The target is a lipocalin-like domain-containing protein from Bacteroidota.

Target sequence: MIRQIQFILLSISFFAITSCADSGPYEDENLDPDLIGEWQEQTTDDRREVITFDSEGRSAFFYLNVVTGVIEGQYQPMEWYTINNYLHQISQSAGVFVSEYDVTDSILTLDSGTPIAFIKQ

Starting minibinder sequence: QEKMSAAKEKRRALFYYGKFMNSAEKLKDMPEEERIAFLRKELVEAGRFVVPDSDSLSDDEKIERMIAIFEKYGFHVEELLQ

The two are predicted to dock like this:
């Protein structure tokens, strides 16, 4: 996964330098700074998803039990980027996960069929 | 709100699938019986979080339900339990 992502990112950079017109039909990959940080799922469940995004295209998630205060499990590393209002998360073990996203007033909404809301920590 | 949505189910399954696959890779040099026992325990843990009403299910029932949920989303684990 990392090798393929490095190749894609390097290829995009070289195309930008050469001003190549052979980009795909959509906008270039970005790291939307509005997503950078730590986000906790807004739910009534005791176990809530927490997602992190960093400025180097790295993402992770885990589950926090808000009754016990215990982090259940380990960080699951992913890579991320955005194209327009679509978040792409790449898991080494499970492939690419695409969600439409919105960040408004410290609330992140991810929608891949049913919206899930997160609040910035 | 009391019912798990398909999006939440998939995200929880993705979490445990990633954990399972990482464990399978880390334990690849372990004797097969011991590795499979460990991986089956991870599926029981996943079942407690992902499978509705899991407290009423045996460990084997949790494993079976988790494998079915993984298969629903294309997360293939059965060959690693042989």
């Amino acid at each position: 996964m990392i090798r393929q992502i490095q190749f894609i990112l390097l290829s995009i950079s070289f195309f930008a330098i050469t001003s190549c017109a052979d980009s795909g039909p959509y906008e270039d990959e970005n790291l939307d700074p509005d997503l950078i940080g730590e986000w906790q799922e807004q739910t009534t469940d005791d176990r809530r998803e927490v997602i992190t995004f960093d400025s180097e295209g790295r993402s992770a998630f885990f589950y926090l039990n808000v009754v016990t205060g215990v982090i259940e499990g380990q960080y699951q590393p992913m890579e991320w980027y955005t194209i327009n209002n679509y978040l792409h998360q790449i898991s080494q073990s499970a492939g690419v996960f695409v969600s439409e996203y919105d960040v408004t007033d410290s609330i992140l909404t991810l929608d891949s069929g049913t919206p899930i809301a997160f609040i910035k920590q | 709100q009391e019912k798990m949505s398909a999006a939440k189910e998939k995200r929880r399954a993705l979490f445990y699938y990633g954990k399972f696959m990482n464990s399978a890779e880390k334990l690849k040099d372990m004797p097969e019986e011991e590795r499979i026992a460990f991986l089956r325990k991870e599926l029981v843990e996943a079942g407690r979080f992902v499978v509705p009403d899991s407290d009423s299910l045996s460990d084997d029932e949790k494993i079976e339900r988790m494998i079915a949920i993984f298969e629903k989303y294309g997360f293939h684990v059965e060959e690693l339990l042989q």

All structures and binding effects described here are computed predictions, not measurements.

## Mutant 1: R12V

Does R12V damage binding to the target?

Prediction: It does; binding suffers. Arg12, on the binder's first helix, forms a salt bridge with target Asp45 and rests against target Tyr63. Valine is short and uncharged, so it probably gives up both interactions, though the mutant cannot be placed reliably on the target.

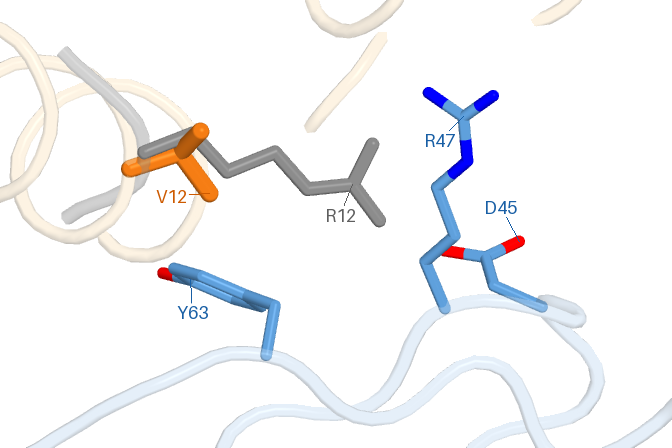
R12V overlaid on the earlier pose, with the old side chain in gray, the new one in orange, and target Asp45, Arg47 and Tyr63 in blue. Each close-up shows one of several predicted models, with close polar atoms joined by dashes; only those that persist from model to model count as bonds in the text.

## Mutant 2: R11L

What is the net effect of R11L on binding?

Prediction: A net loss. Binder Arg11, also on the first helix, lies against target Glu49 and forms a salt bridge with it. The mutant has no dependable bound structure, but leucine would presumably leave that carboxylate without a partner.

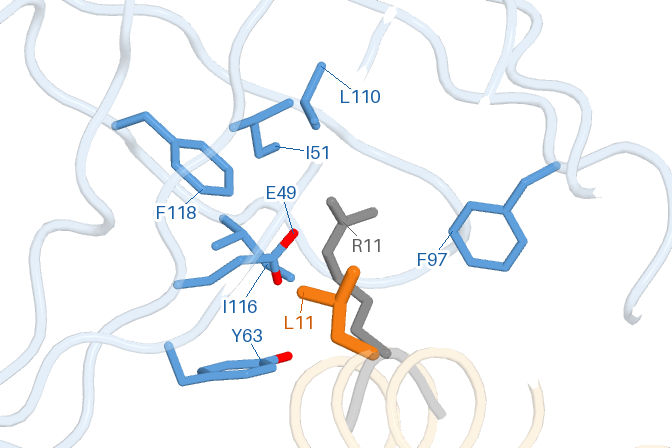
R11L overlaid on the earlier pose, near target Glu49, Phe97 and Leu110.

## Mutant 3: R11K

Would you keep R11K or drop it?

Prediction: Drop it; binding suffers. Lysine preserves the positive charge, yet the binder's placement becomes uncertain. Pairing with target Glu49 may depend on arginine's longer reach and its flat guanidinium group.

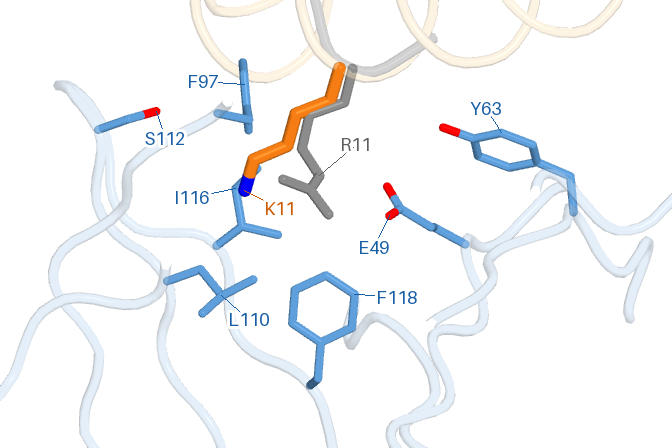
R11K overlaid on the earlier pose, near target Glu49, Tyr63 and Phe97.

## Mutant 4: K10F

Is K10F an upgrade?

Prediction: No, a downgrade. Lys10, on the binder's first helix, leans on target Phe97. A second aromatic ring might seem a natural partner, but no clear binding mode emerges, and the contacts do not explain the loss.

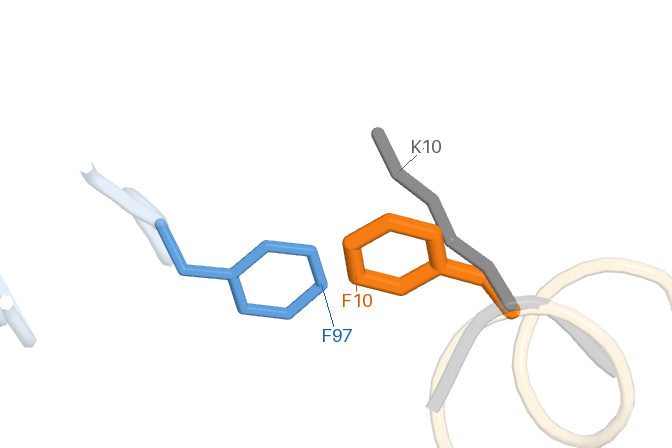
K10F overlaid on the earlier pose, beside target Phe97.

## Mutant 5: G18Y

Does G18Y weaken binding?

Prediction: It does. Gly18, further along the binder's first helix, only grazes target Gln76 and Ser93. Tyrosine may be too bulky where the helix passes so close, although the mutant's structure is too uncertain to confirm crowding.

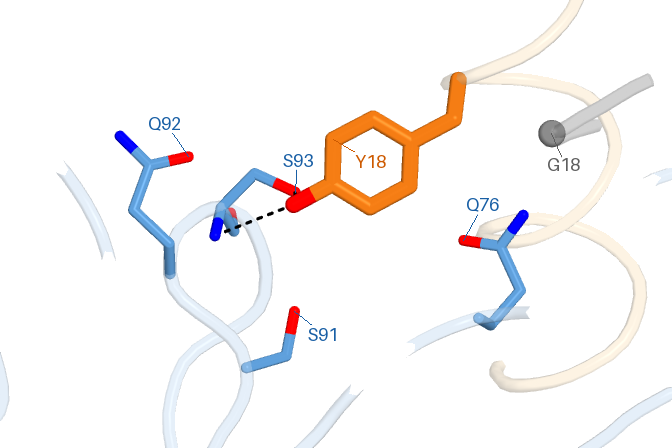
G18Y with target Gln76, Ser91, Gln92 and Ser93.

## Mutant 6: R11W

How does binding change overall with R11W?

Prediction: A net loss. Tryptophan offers a large, flat surface but no charge to replace the binder's salt bridge to target Glu49. The resulting complex is poorly defined, suggesting that size cannot stand in for arginine's chemistry.

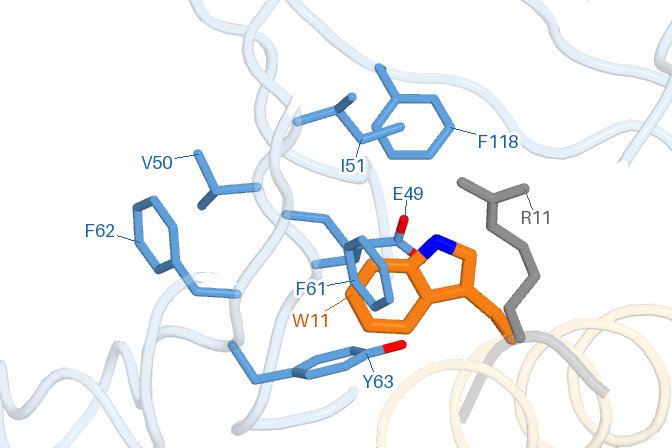
R11W overlaid on the earlier pose, near target Glu49, Ile51, Phe61 and Tyr63.

## Mutant 7: R11M

Should R11M stay or go?

Prediction: It should go; binding suffers. Methionine is long and flexible like arginine, but it cannot form an ion pair with target Glu49, which probably accounts for the loss. Its contacts cannot be assigned with confidence. The starting design remains the current lead.

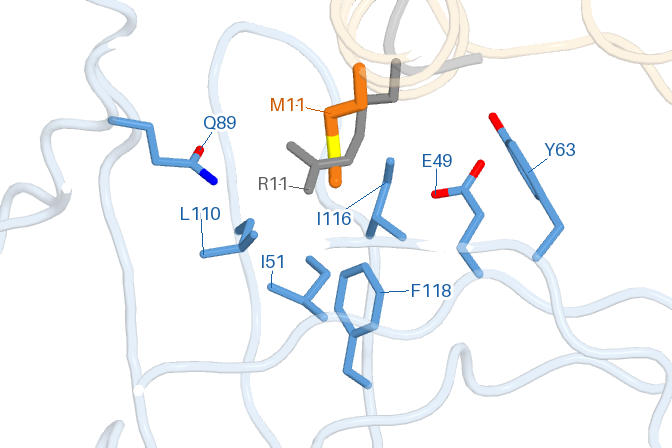
R11M with target Glu49, Gln89, Leu110 and Ile116.

## Mutant 8: R48I

Is R48I an upgrade?

Prediction: Yes, an upgrade. Arg48, on the binder's second helix, brushes target Arg47, while isoleucine makes no lasting contact. Removing a positive charge near another may relieve repulsion. Elsewhere, binder Glu2 gains hydrogen bonds to target Thr43 and the backbone of Thr44, though it also approaches the like-charged target Asp45. This mutant becomes the current lead.

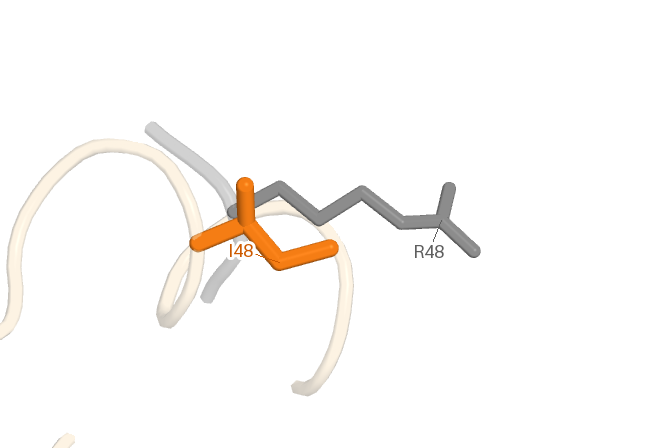
R48I, with no target residue close enough to be drawn.

## Mutant 9: L14F

Does L14F damage binding?

Prediction: It doesn't; binding improves. Leu14, on the binder's first helix, touches target Phe61 and Phe97. Phenylalanine spreads across target Ser91, Ala94, Gly95, Val96 and Phe97, and its broad ring plausibly covers this mostly nonpolar patch better.

The binder also shifts. Its Arg11 reaches target Phe97, its Arg12 pairs with target Glu41 and its Phe15 meets target Met78, while some contacts lapse, including the hydrogen bond from binder Lys8 to target Thr43. L14F joins R48I in the current lead.

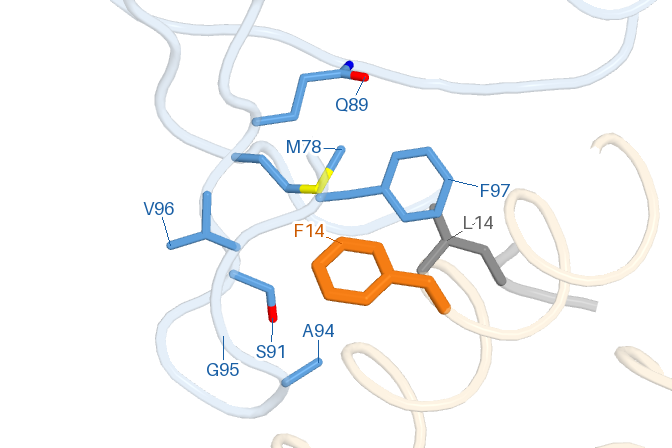
L14F with target Ser91, Ala94, Gly95, Val96 and Phe97.

## Mutant 10: A7L

What is the net effect of adding A7L to the current lead?

Prediction: A large net gain in binding. Ala7, early in the binder's first helix, sits against target Gly113 and Thr114. Leucine instead reaches target Phe97, Leu110, Asp111, Ser112 and Ile116, probably filling a hydrophobic hollow that alanine leaves empty.

As the binder resettles, its Lys10 meets target Phe97, its Arg11 touches target Leu110, and its Arg12 trades target Glu41 for Asp45. Binder Phe14 and Phe15 let go of target Ser91 and Met78, respectively. A7L is carried forward.

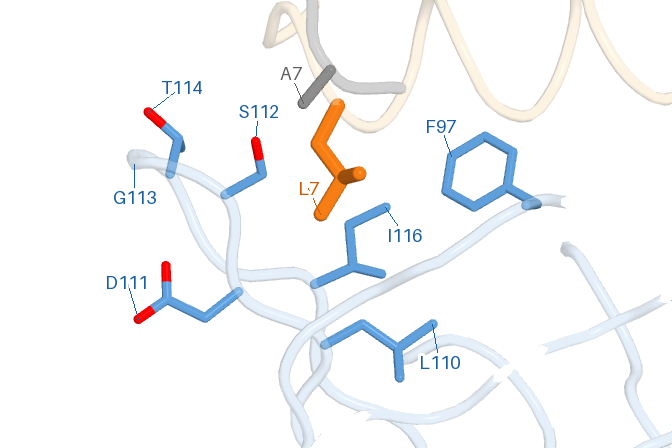
A7L with target Phe97, Leu110, Asp111, Ser112 and Ile116.

## Mutant 11: Y16A

Would you keep Y16A or drop it?

Prediction: Drop it; binding suffers badly. Tyr16, on the binder's first helix, has no persistent contact with the target, yet trimming it leaves the binding mode unresolved. The contacts do not explain this; the ring might support the binder's own fold.

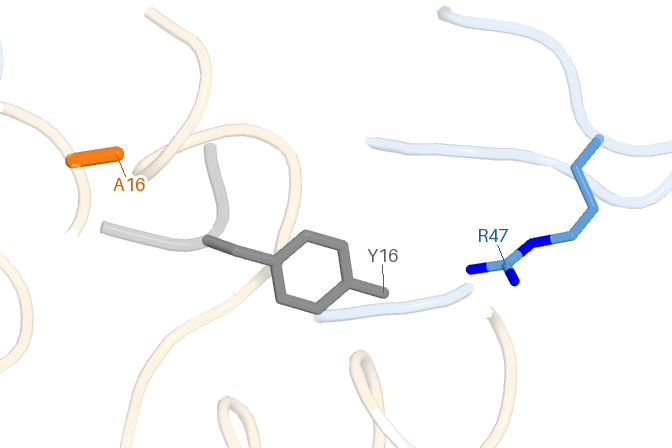
Y16A overlaid on the earlier pose, near target Arg47.

## Mutant 12: K19F

Is K19F a step up?

Prediction: No, a large step down. Lys19, on the binder's first helix, skims target Gly73. Phenylalanine settles against target Gln74, and the binder moves. Its Phe14 and Tyr16 pick up target Ser91 and Tyr63, but its Leu7 loses target Leu110 and Asp111, and its Lys8 loses the salt bridge to target Asp45. The new packing seems to cost more valuable interactions.

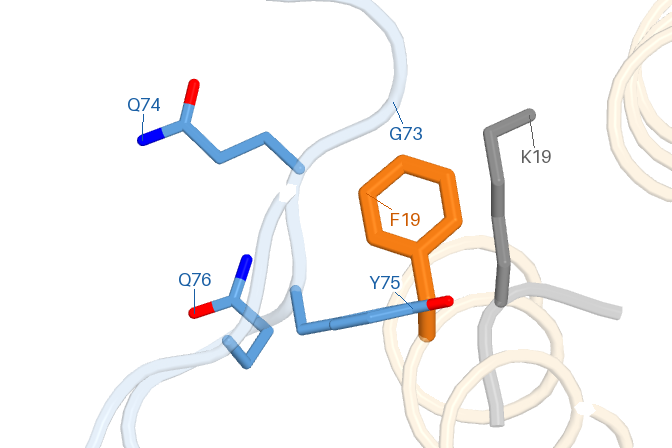
K19F with target Gly73, Gln74, Tyr75 and Gln76.

## Mutant 13: M4K

Does M4K harm binding?

Prediction: It does, severely. Met4 lies in the loop before the binder's first helix and has no regular partner on the target. With lysine there, the complex cannot be modelled reliably, so the contacts leave the cause open.

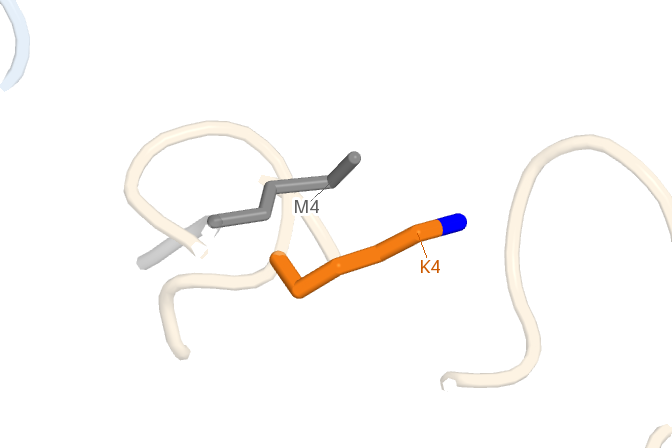
M4K, with no target residue near enough to be shown.

## Mutant 14: R11T

What is the net effect of R11T?

Prediction: A large net loss in binding. In the current lead, binder Arg11 pairs with target Glu49, hydrogen-bonds to target Gln89 and lies against target Phe61, Phe97 and Leu110. Short, neutral threonine is unlikely to fill either the polar or the packing role, and the mutant finds no convincing position on the target.

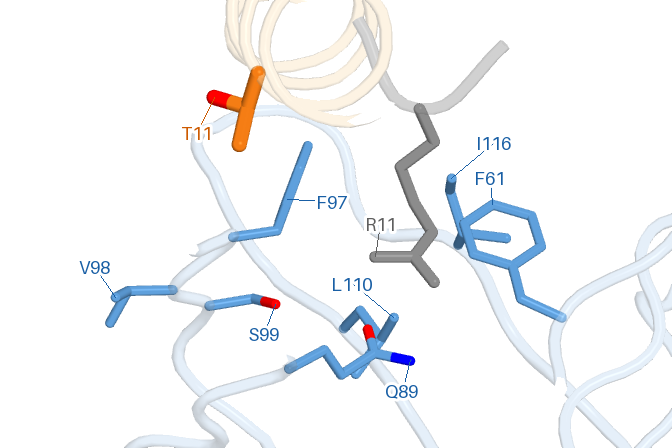
R11T overlaid on the earlier pose, near target Phe61, Gln89, Phe97 and Leu110.

## Mutant 15: L7Y

Would you keep the L7Y substitution?

Prediction: Drop it; binding falls sharply. Tyrosine retains binder Leu7's contacts with target Phe97, Leu110, Asp111 and Ile116, loses target Ser112 and adds a hydrogen bond to target Ser99. Binder Phe14 also regains target Ser91. These contacts do not account for so large a loss, though a rigid ring with a polar tip may suit the hollow less well than leucine.

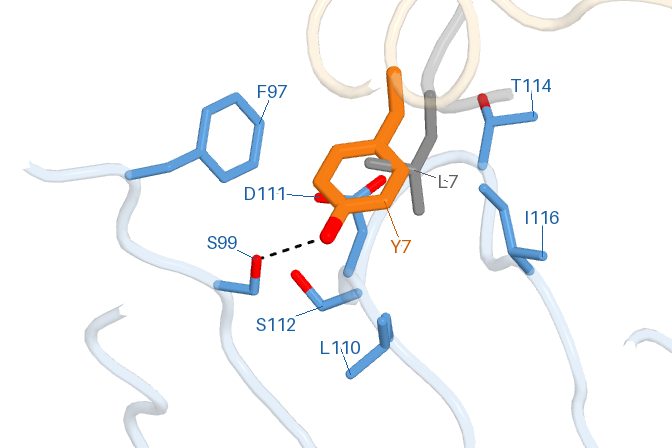
L7Y with target Phe97, Ser99, Leu110 and Ile116.

## Mutant 16: F14I

Is F14I an upgrade?

Prediction: No, a major downgrade. Binder Phe14 now covers target Phe61, Ala94, Gly95, Val96 and Phe97, whereas the isoleucine mutant gives no trustworthy bound arrangement. With leucine also faring worse here, the patch appears to prefer a flat ring to a branched aliphatic chain.

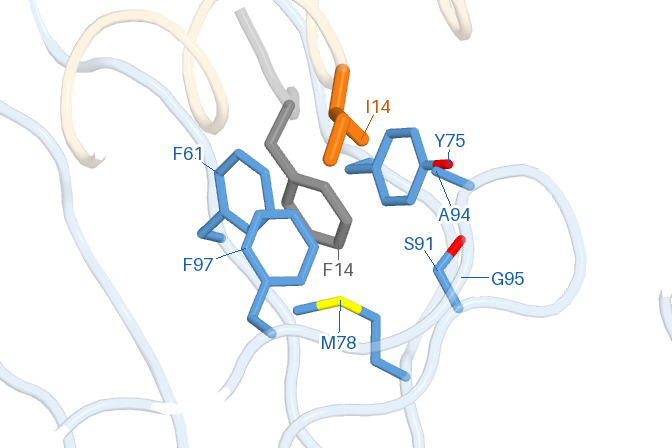
F14I with target Phe61, Ala94, Gly95 and Phe97.

## Mutant 17: K26A

Does K26A damage binding?

Prediction: It doesn't; binding stays about the same. At this position late in the binder's first helix, neither lysine nor alanine consistently touches the target. Binder Asn22 gains a hydrogen bond to target Ser93 without a clear benefit, and the substitution is not carried forward.

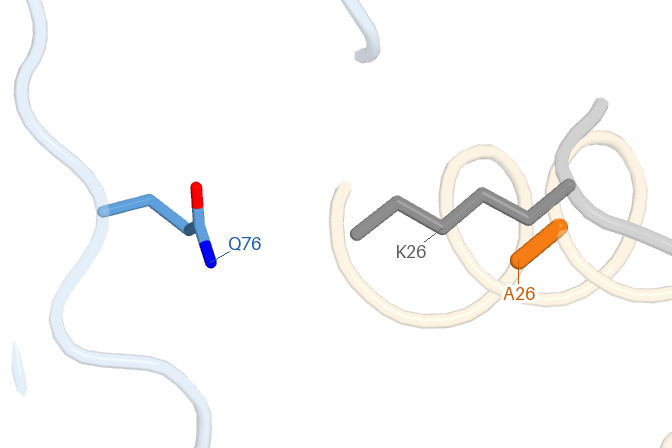
K26A with target Gln76.

## What the predictions favor

The best design combines R48I, L14F and A7L. It is predicted to bind far better than the starting design, through a confidently modelled interface.

Final sequence: QEKMSALKEKRRAFFYYGKFMNSAEKLKDMPEEERIAFLRKELVEAGIFVVPDSDSLSDDEKIERMIAIFEKYGFHVEELLQ

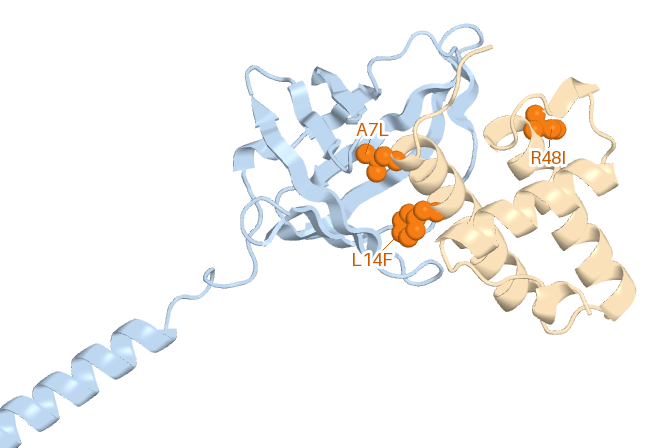
The whole final complex, with the target in pale blue, the binder in pale orange, and the A7L, L14F and R48I side chains as orange spheres.

The predictions favor a binder whose first helix presents nonpolar side chains around target Phe97 and positive charges to the target's acidic residues. Binder position 7 does best with a medium-sized aliphatic chain, leucine, against target Leu110 and Ile116. Position 14 prefers phenylalanine across target Phe61 and Ala94 to Phe97. Position 11 calls for arginine facing target Glu49 and Gln89, as every replacement tried, even lysine, lowers predicted binding.

Around this core, binder Lys8 pairs with target Glu41 and Asp45, and binder Arg12 with target Asp45. Binder Phe15 and Phe49 both rest on target Tyr63, though they and Lys8 are untested by substitution. At binder position 48, near target Arg47, neutral isoleucine is favored over arginine.

The predictions argue against valine at binder position 12, tyrosine at 7 or 18, and phenylalanine at 10 or 19. They also favor keeping binder Met4 and Tyr16, even though neither has a steady partner on the target.